Designing a minibinder for a NUDIX hydrolase

The target is a NUDIX hydrolase from Bacteroidota, or possibly one domain of it. Its site, mostly strands and loops, mixes basic and aromatic side chains. The binder has 94 residues. All structures and binding changes here come from prediction, not measurement.

Target sequence: MKLFLSILLFSFFQYTSAQSVNEIQIFNRLIFQNSNNEILVVKIKNTDFWVTPGLYQNSEQTMRQGLDSIAMTYGIKIKELKLNGIFTLNRELNNKKSTSIRNIFTATYPGGKLKTPEIIEKTKWVEIDEALTIISFPHINLMLDKVMKEDNKVWGGSLLQFRDNGSWKSKITEEFYELSVICK

Starting binder: RRRRRSDDDEEDDERALRIARRLARAAARGDADRARRILRRHGSLLADSLERFLLGNGDYDKAGEIVRAVMRAYRVLKEPLPDDFFILIQLFYD

Backbone model:
């Protein structure tokens, strides 16, 4: 009796501990900015979604290699790369939770002719306030509103993405704070 | 829940990827009838694996295979994405 109960309690503890561990993904968002203080927004082929370039970190590329590879699909060689934000994004869907780290990088577009990557239908240069009306995902808009308007700083913070009334919603769960100042 | 959950998921994920490739080929040929048949028979399997790739193990290359196949298929069908796929595809692109 006592041994059986002890085994059951130990098994329960192990089970609850395992369920509390989330895999954490890293998404590196790359904002190109031109000489007219506009950013690049892109429409994904076969969708109505407008986003910025970016990629998930993978085990086959370093962070810089991944950023360079995405830039090259637009015909851009990155010359000035800055980190402007690091955010935690928590997601809730179907009683499942996930966590990702969202890095916001900026790079200066030197001019010239863009290439359109295979998965992209079209590209557009827009001022930041217009971008916030075009980009399809609220958490992106919340982060960009801060990082692109106070771009001499590195920002931190936390957001929650969830379903409400048939749509994705986002809210700030940890107020954005200055991590560092970028010397210019 | 049974102990075989993880082994079954891996096998289902491999099968889902094979089905996604068949679906992508049917869509590339414009074969709406074949694409519709694949989606009716295997739609739940594709959605379950897509969710696991996005929320569980973070394999976004494999998630992308399913997303692209499904999106191309529904474009060929000239039908809106079902809600369960639409929700997951939004997560893939966010």

Each mutant is built on and compared with the baseline, the best design so far.

1. Does R72Q/D94R raise predicted binding? It doesn't; it lowers it. The binder's terminal D94 forms salt bridges with target R91 and R102, whereas arginine brings like charge beside them and probably repels them. Binder position 72 has no steady contact either way.

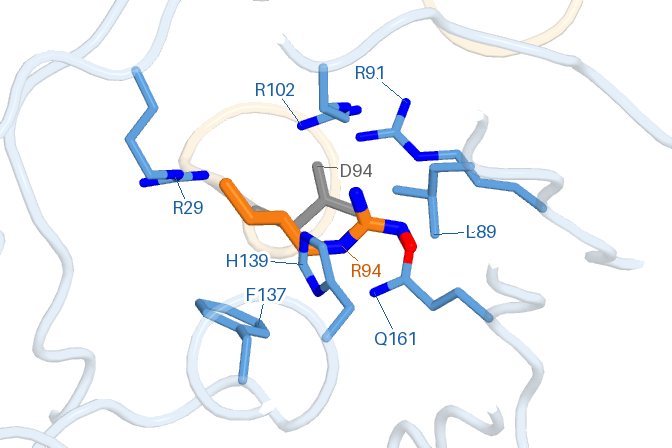
D94R near target R29, R91 and R102, with the old side chain gray, the new one orange and target residues blue. Only one of the repeated predictions is pictured each time, with dashes for its possible hydrogen bonds; the text counts only contacts that most of the models share.

2. Is L55M/R72Q/L91V/Y93R predicted to bind better, worse or the same? Far worse, with no reliable placement on the target. In the baseline, binder Y93 rests against target I44, F49 and F137, a greasy patch that probably suits arginine poorly. Valine also shortens binder L91, which meets target R91 and W168.

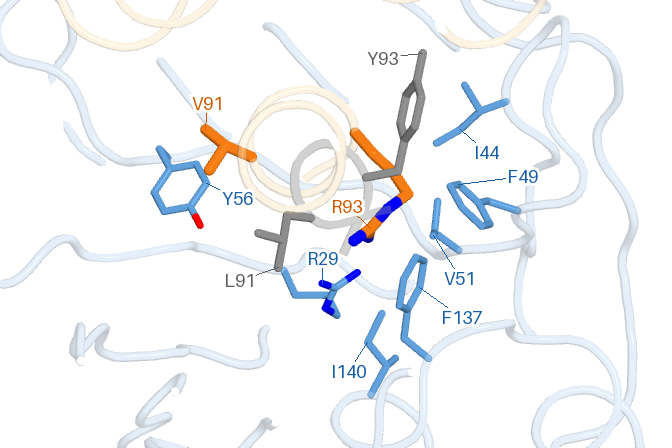
Y93R and L91V with target I44, F49 and F137.

3. What's the verdict on E51V/M71W/L91A/Y93F? Unfavourable, with much weaker predicted binding and no dependable bound structure. Valine cannot make binder E51's salt bridge to target K96, and alanine removes most of the leucine that lies against target W168. Either loss could matter.

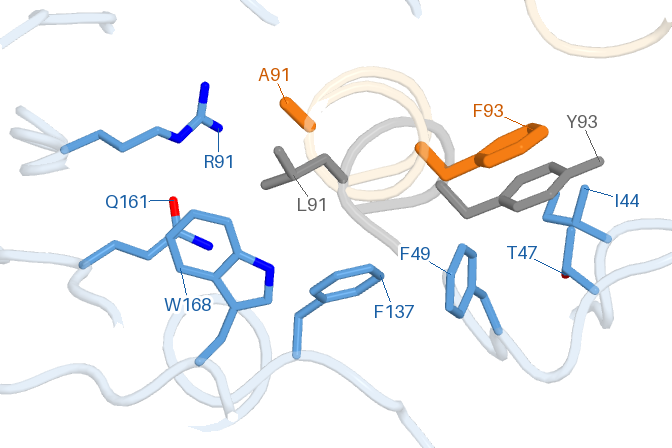
Y93F and L91A with target F49, R91 and W168.

4. Does A35L/E51V/M71W/L91A improve predicted binding? No, it falls sharply, and the complex is again uncertain. Binder Y93 is intact and position 35 has no steady baseline contact, so suspicion falls on the mutations shared with the previous mutant. Among them, tryptophan may crowd target N46 and T47, where binder M71 sits.

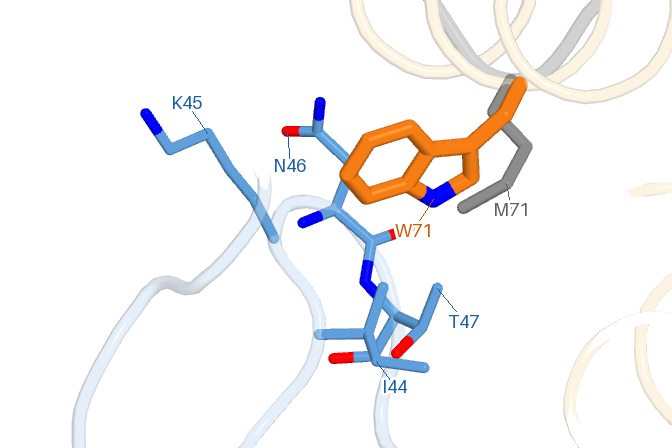
M71W laid onto the earlier design's pose, beside target N46 and T47.

5. Is E51D/L88D/L91H/D94F better, worse or the same in predicted binding? Much worse, without a trustworthy docking position. The binder trades hydrophobic L88 and L91 for polar residues and puts a bulky ring at position 94, beside the target's arginines. The individual effects cannot be separated.

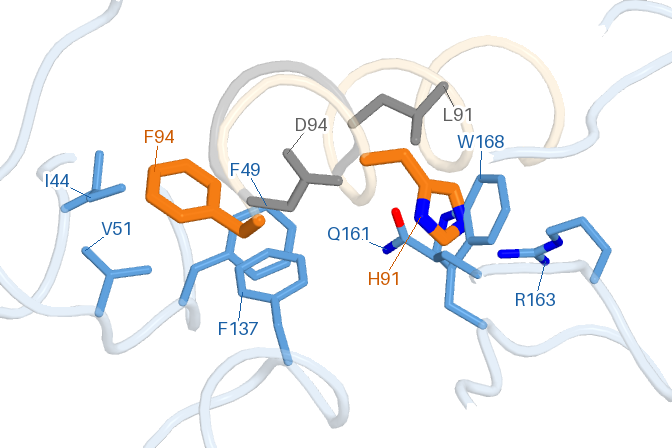
D94F and L91H laid onto the earlier design's pose, with target F137, Q161 and W168.

6. What's the verdict on F86L/L91W/Y93L/D94E? Unfavourable, with weaker predicted binding. Binder W91 reaches further, to target L93 and S98, but loses the backbone hydrogen bond to target R91. Binder L93 keeps target I44 but leaves F49 and F137, and binder E94 forms neither original salt bridge. These losses may outweigh tryptophan's extra reach.

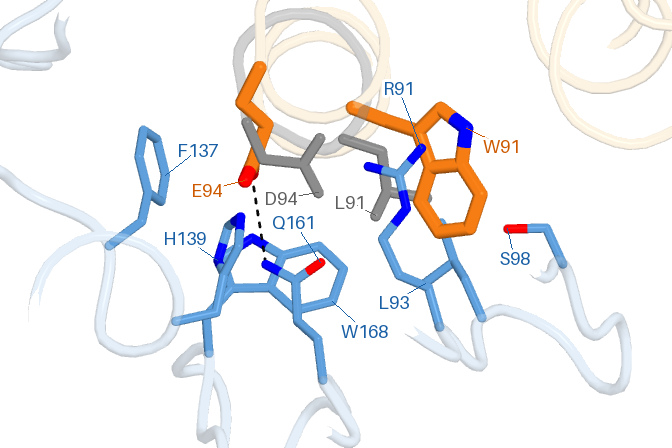
D94E and L91W with target R91, L93, H139 and W168.

7. Does E51S/L54V/I89A/L91F strengthen predicted binding? It doesn't; it weakens it greatly, leaving the binder's position unresolved. Serine gives up the charge pairing with target K96, and phenylalanine may fit poorly between target R91 and W168. Valine, a poor helix former, could also disturb binder position 54's backbone hydrogen bond to target Q25.

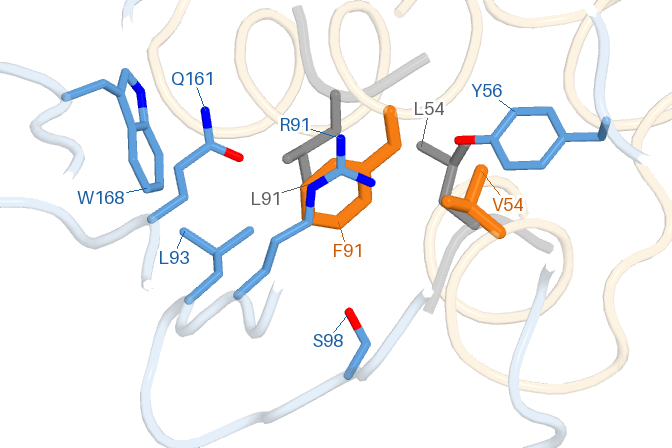
L91F and L54V with target Y56, R91 and W168.

8. Is R72L/I87L expected to bind better, worse or the same? Worse. Binder I87 nestles against target L93, R163 and W168, while leucine only grazes R163, suggesting that shape matters as well as hydrophobicity. Binder L72 merely brushes target E118, and the salt bridge to target K96 disappears.

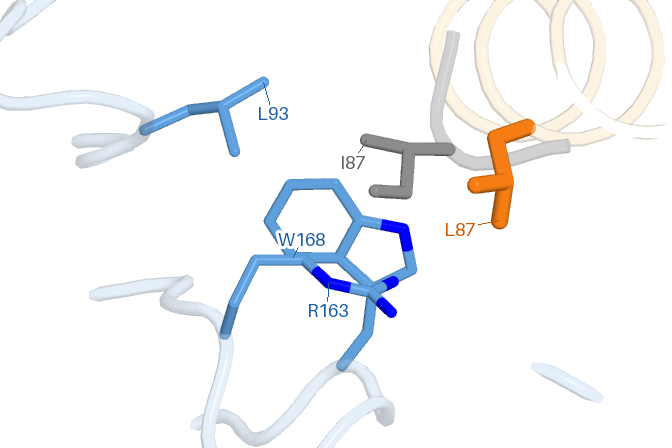
I87L with target L93, R163 and W168.

9. What's the verdict on R75E/D94G? Favourable: predicted binding improves, and this becomes the baseline. Binder G94 gives up aspartate's salt bridges but keeps the backbone hydrogen bonds to target R29, R102 and H139, so the acidic side chain appears dispensable. Binder E75 loses arginine's hydrogen bond to target N46 and makes only light contact, though its charge may suit nearby target K45. Binder F92 gains packing and a backbone hydrogen bond with target Y56.

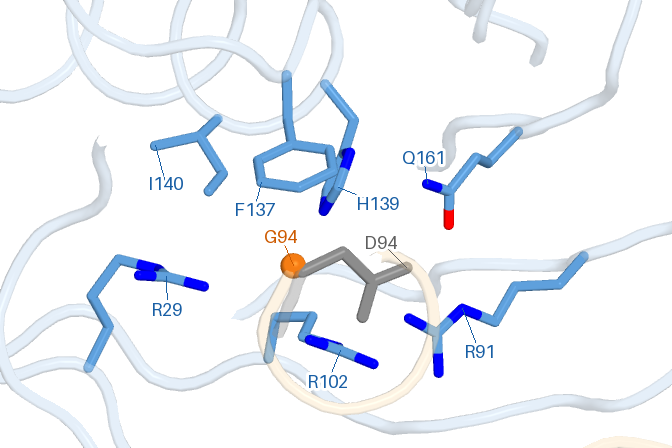
D94G with target R29, R91, R102 and H139.

10. Does L55M/F92H raise predicted binding? It doesn't; binding is about flat, so the baseline stays. Binder L55 touches target L93 and K96, and the longer, flexible methionine adds R91, E92, K97 and S98. Binder H92 keeps phenylalanine's contacts with target Y56. Lost hydrogen bonds, from binder G58 to target Q25 and binder Y60 to target R91, may offset the wider packing.

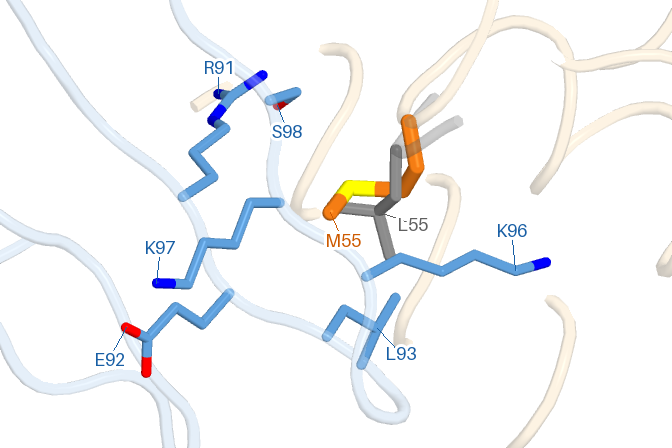
L55M with target R91, L93, K96 and S98.

11. Is E51L/L55M better, worse or the same in predicted binding? About the same, and it is not kept. Binder L51 exchanges glutamate's hydrogen bond to target N94 and salt bridge to K96 for packing against target L93 and K96. Methionine again spreads along that stretch. The trade of polar for nonpolar contact seems roughly even.

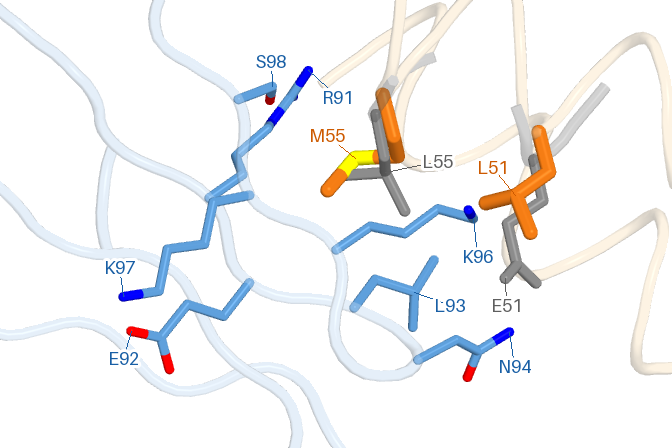
L55M and E51L with target L93, N94 and K96.

12. What's the verdict on R5Y/L55M/L81I/F86L? Favourable: predicted binding improves, and all four mutations carry forward. Binder M55 makes the same broad contact that brought no net gain in the last two mutants. Binder Y5 skims target S20, binder I81 stays against target N46, and binder L86 keeps target T47 but loses F49. The contacts don't explain the gain.

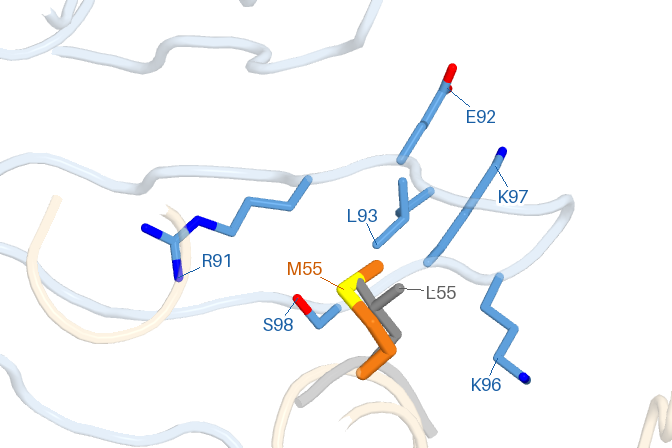
L55M with target R91, E92, L93 and K96.

13. Does L50A/E51L/N57V/F92H increase predicted binding? It does, giving a new baseline. Binder L51 lies against target K96 in place of the salt bridge, A50 and V57 make no steady contact, and H92 only brushes target F27 and Y56. The benefit may be indirect: binder D83 gains a salt bridge with target R163, while binder D61 and M71 now meet target N58 and I119, respectively.

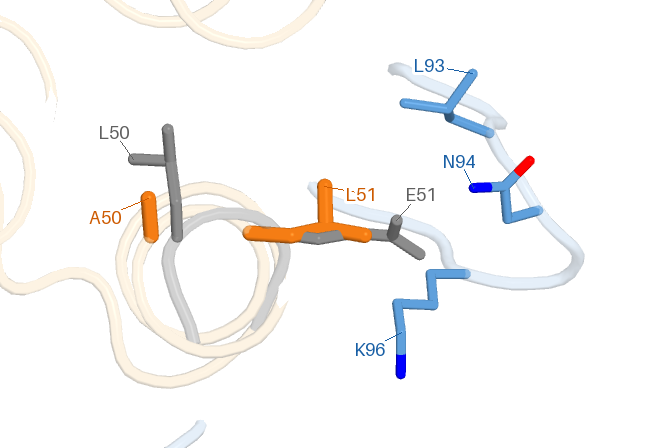
E51L and L50A with target L93, N94 and K96.

14. Is Y60R/I81V/L86F/I87Y predicted to bind better, worse or the same? Far worse. Binder R60 keeps target Y56 but loses Q25, and the smaller V81 scarcely reaches target N46. Binder Y87 loses isoleucine's packing on target W168, again suggesting a need for that shape, while F86 touches the same residues as leucine. Binder E79's backbone hydrogen bond to target N46 and binder D83's salt bridge also vanish.

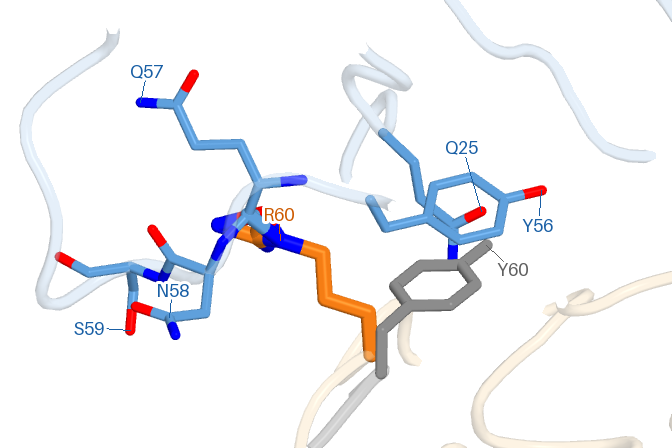
Y60R with target Q25, Y56 and N58.

15. What's the verdict on Y60F/E75D/I81G/Q90H? Unfavourable, with much weaker predicted binding. Binder F60, D75 and H90 retain their predecessors' contacts, including position 75's salt bridge to target K45. Binder G81, however, leaves target N46, and the bonds from binder E79 and D83 are lost again. Glycine may loosen this binder loop, though it is not tested alone.

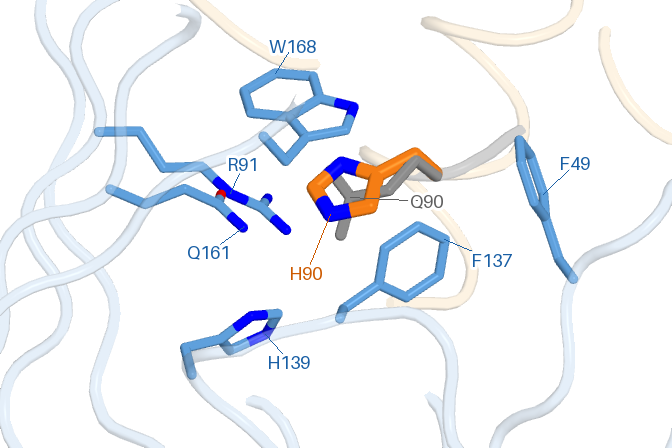
Q90H with target F137, Q161 and W168.

The best design is mutant 13, which includes the mutations of mutants 9 and 12. It is predicted to bind far better than the start, with a confidently modelled interface.

Final binder: RRRRYSDDDEEDDERALRIARRLARAAARGDADRARRILRRHGSLLADSALRFLMGVGDYDKAGEIVRAVMRAYEVLKEPIPDDFLILIQLHYG

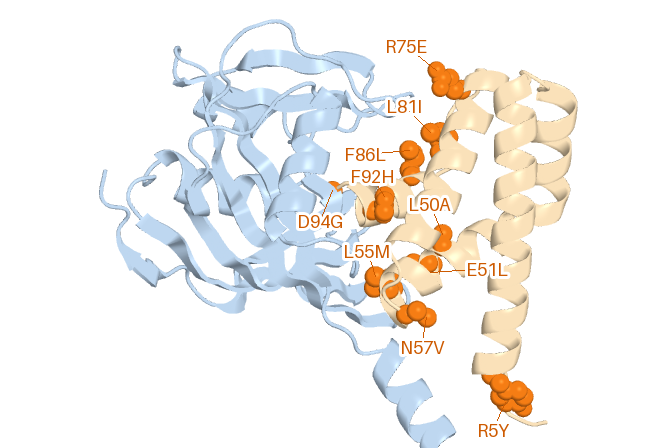
The final complex, with the target pale blue, the binder pale orange and side chains that differ from the start as orange spheres.

What does this target want? Every mutant combines mutations, so preferences at single positions are inferences. The predictions favor a hydrophobic last helix on the binder: I87 and L91 against target W168, with I89 and Y93 against target I44. Binder Q90 hydrogen-bonds to target Q161, and glycine suffices at 94, where the backbone bonds to target R29 and H139.

Around this core, they favor binder L51 and M55 along the target's K96 strand, aromatic Y60 against target Q25 and Y56, and a sizeable aliphatic residue at 81 against target N46. Binder E75, D83 and R72 supply opposite charges to target K45, R163 and E118, respectively. The predictions argue against positive charge at binder position 94, shrinking 81, and replacing I87, L91 or Y93.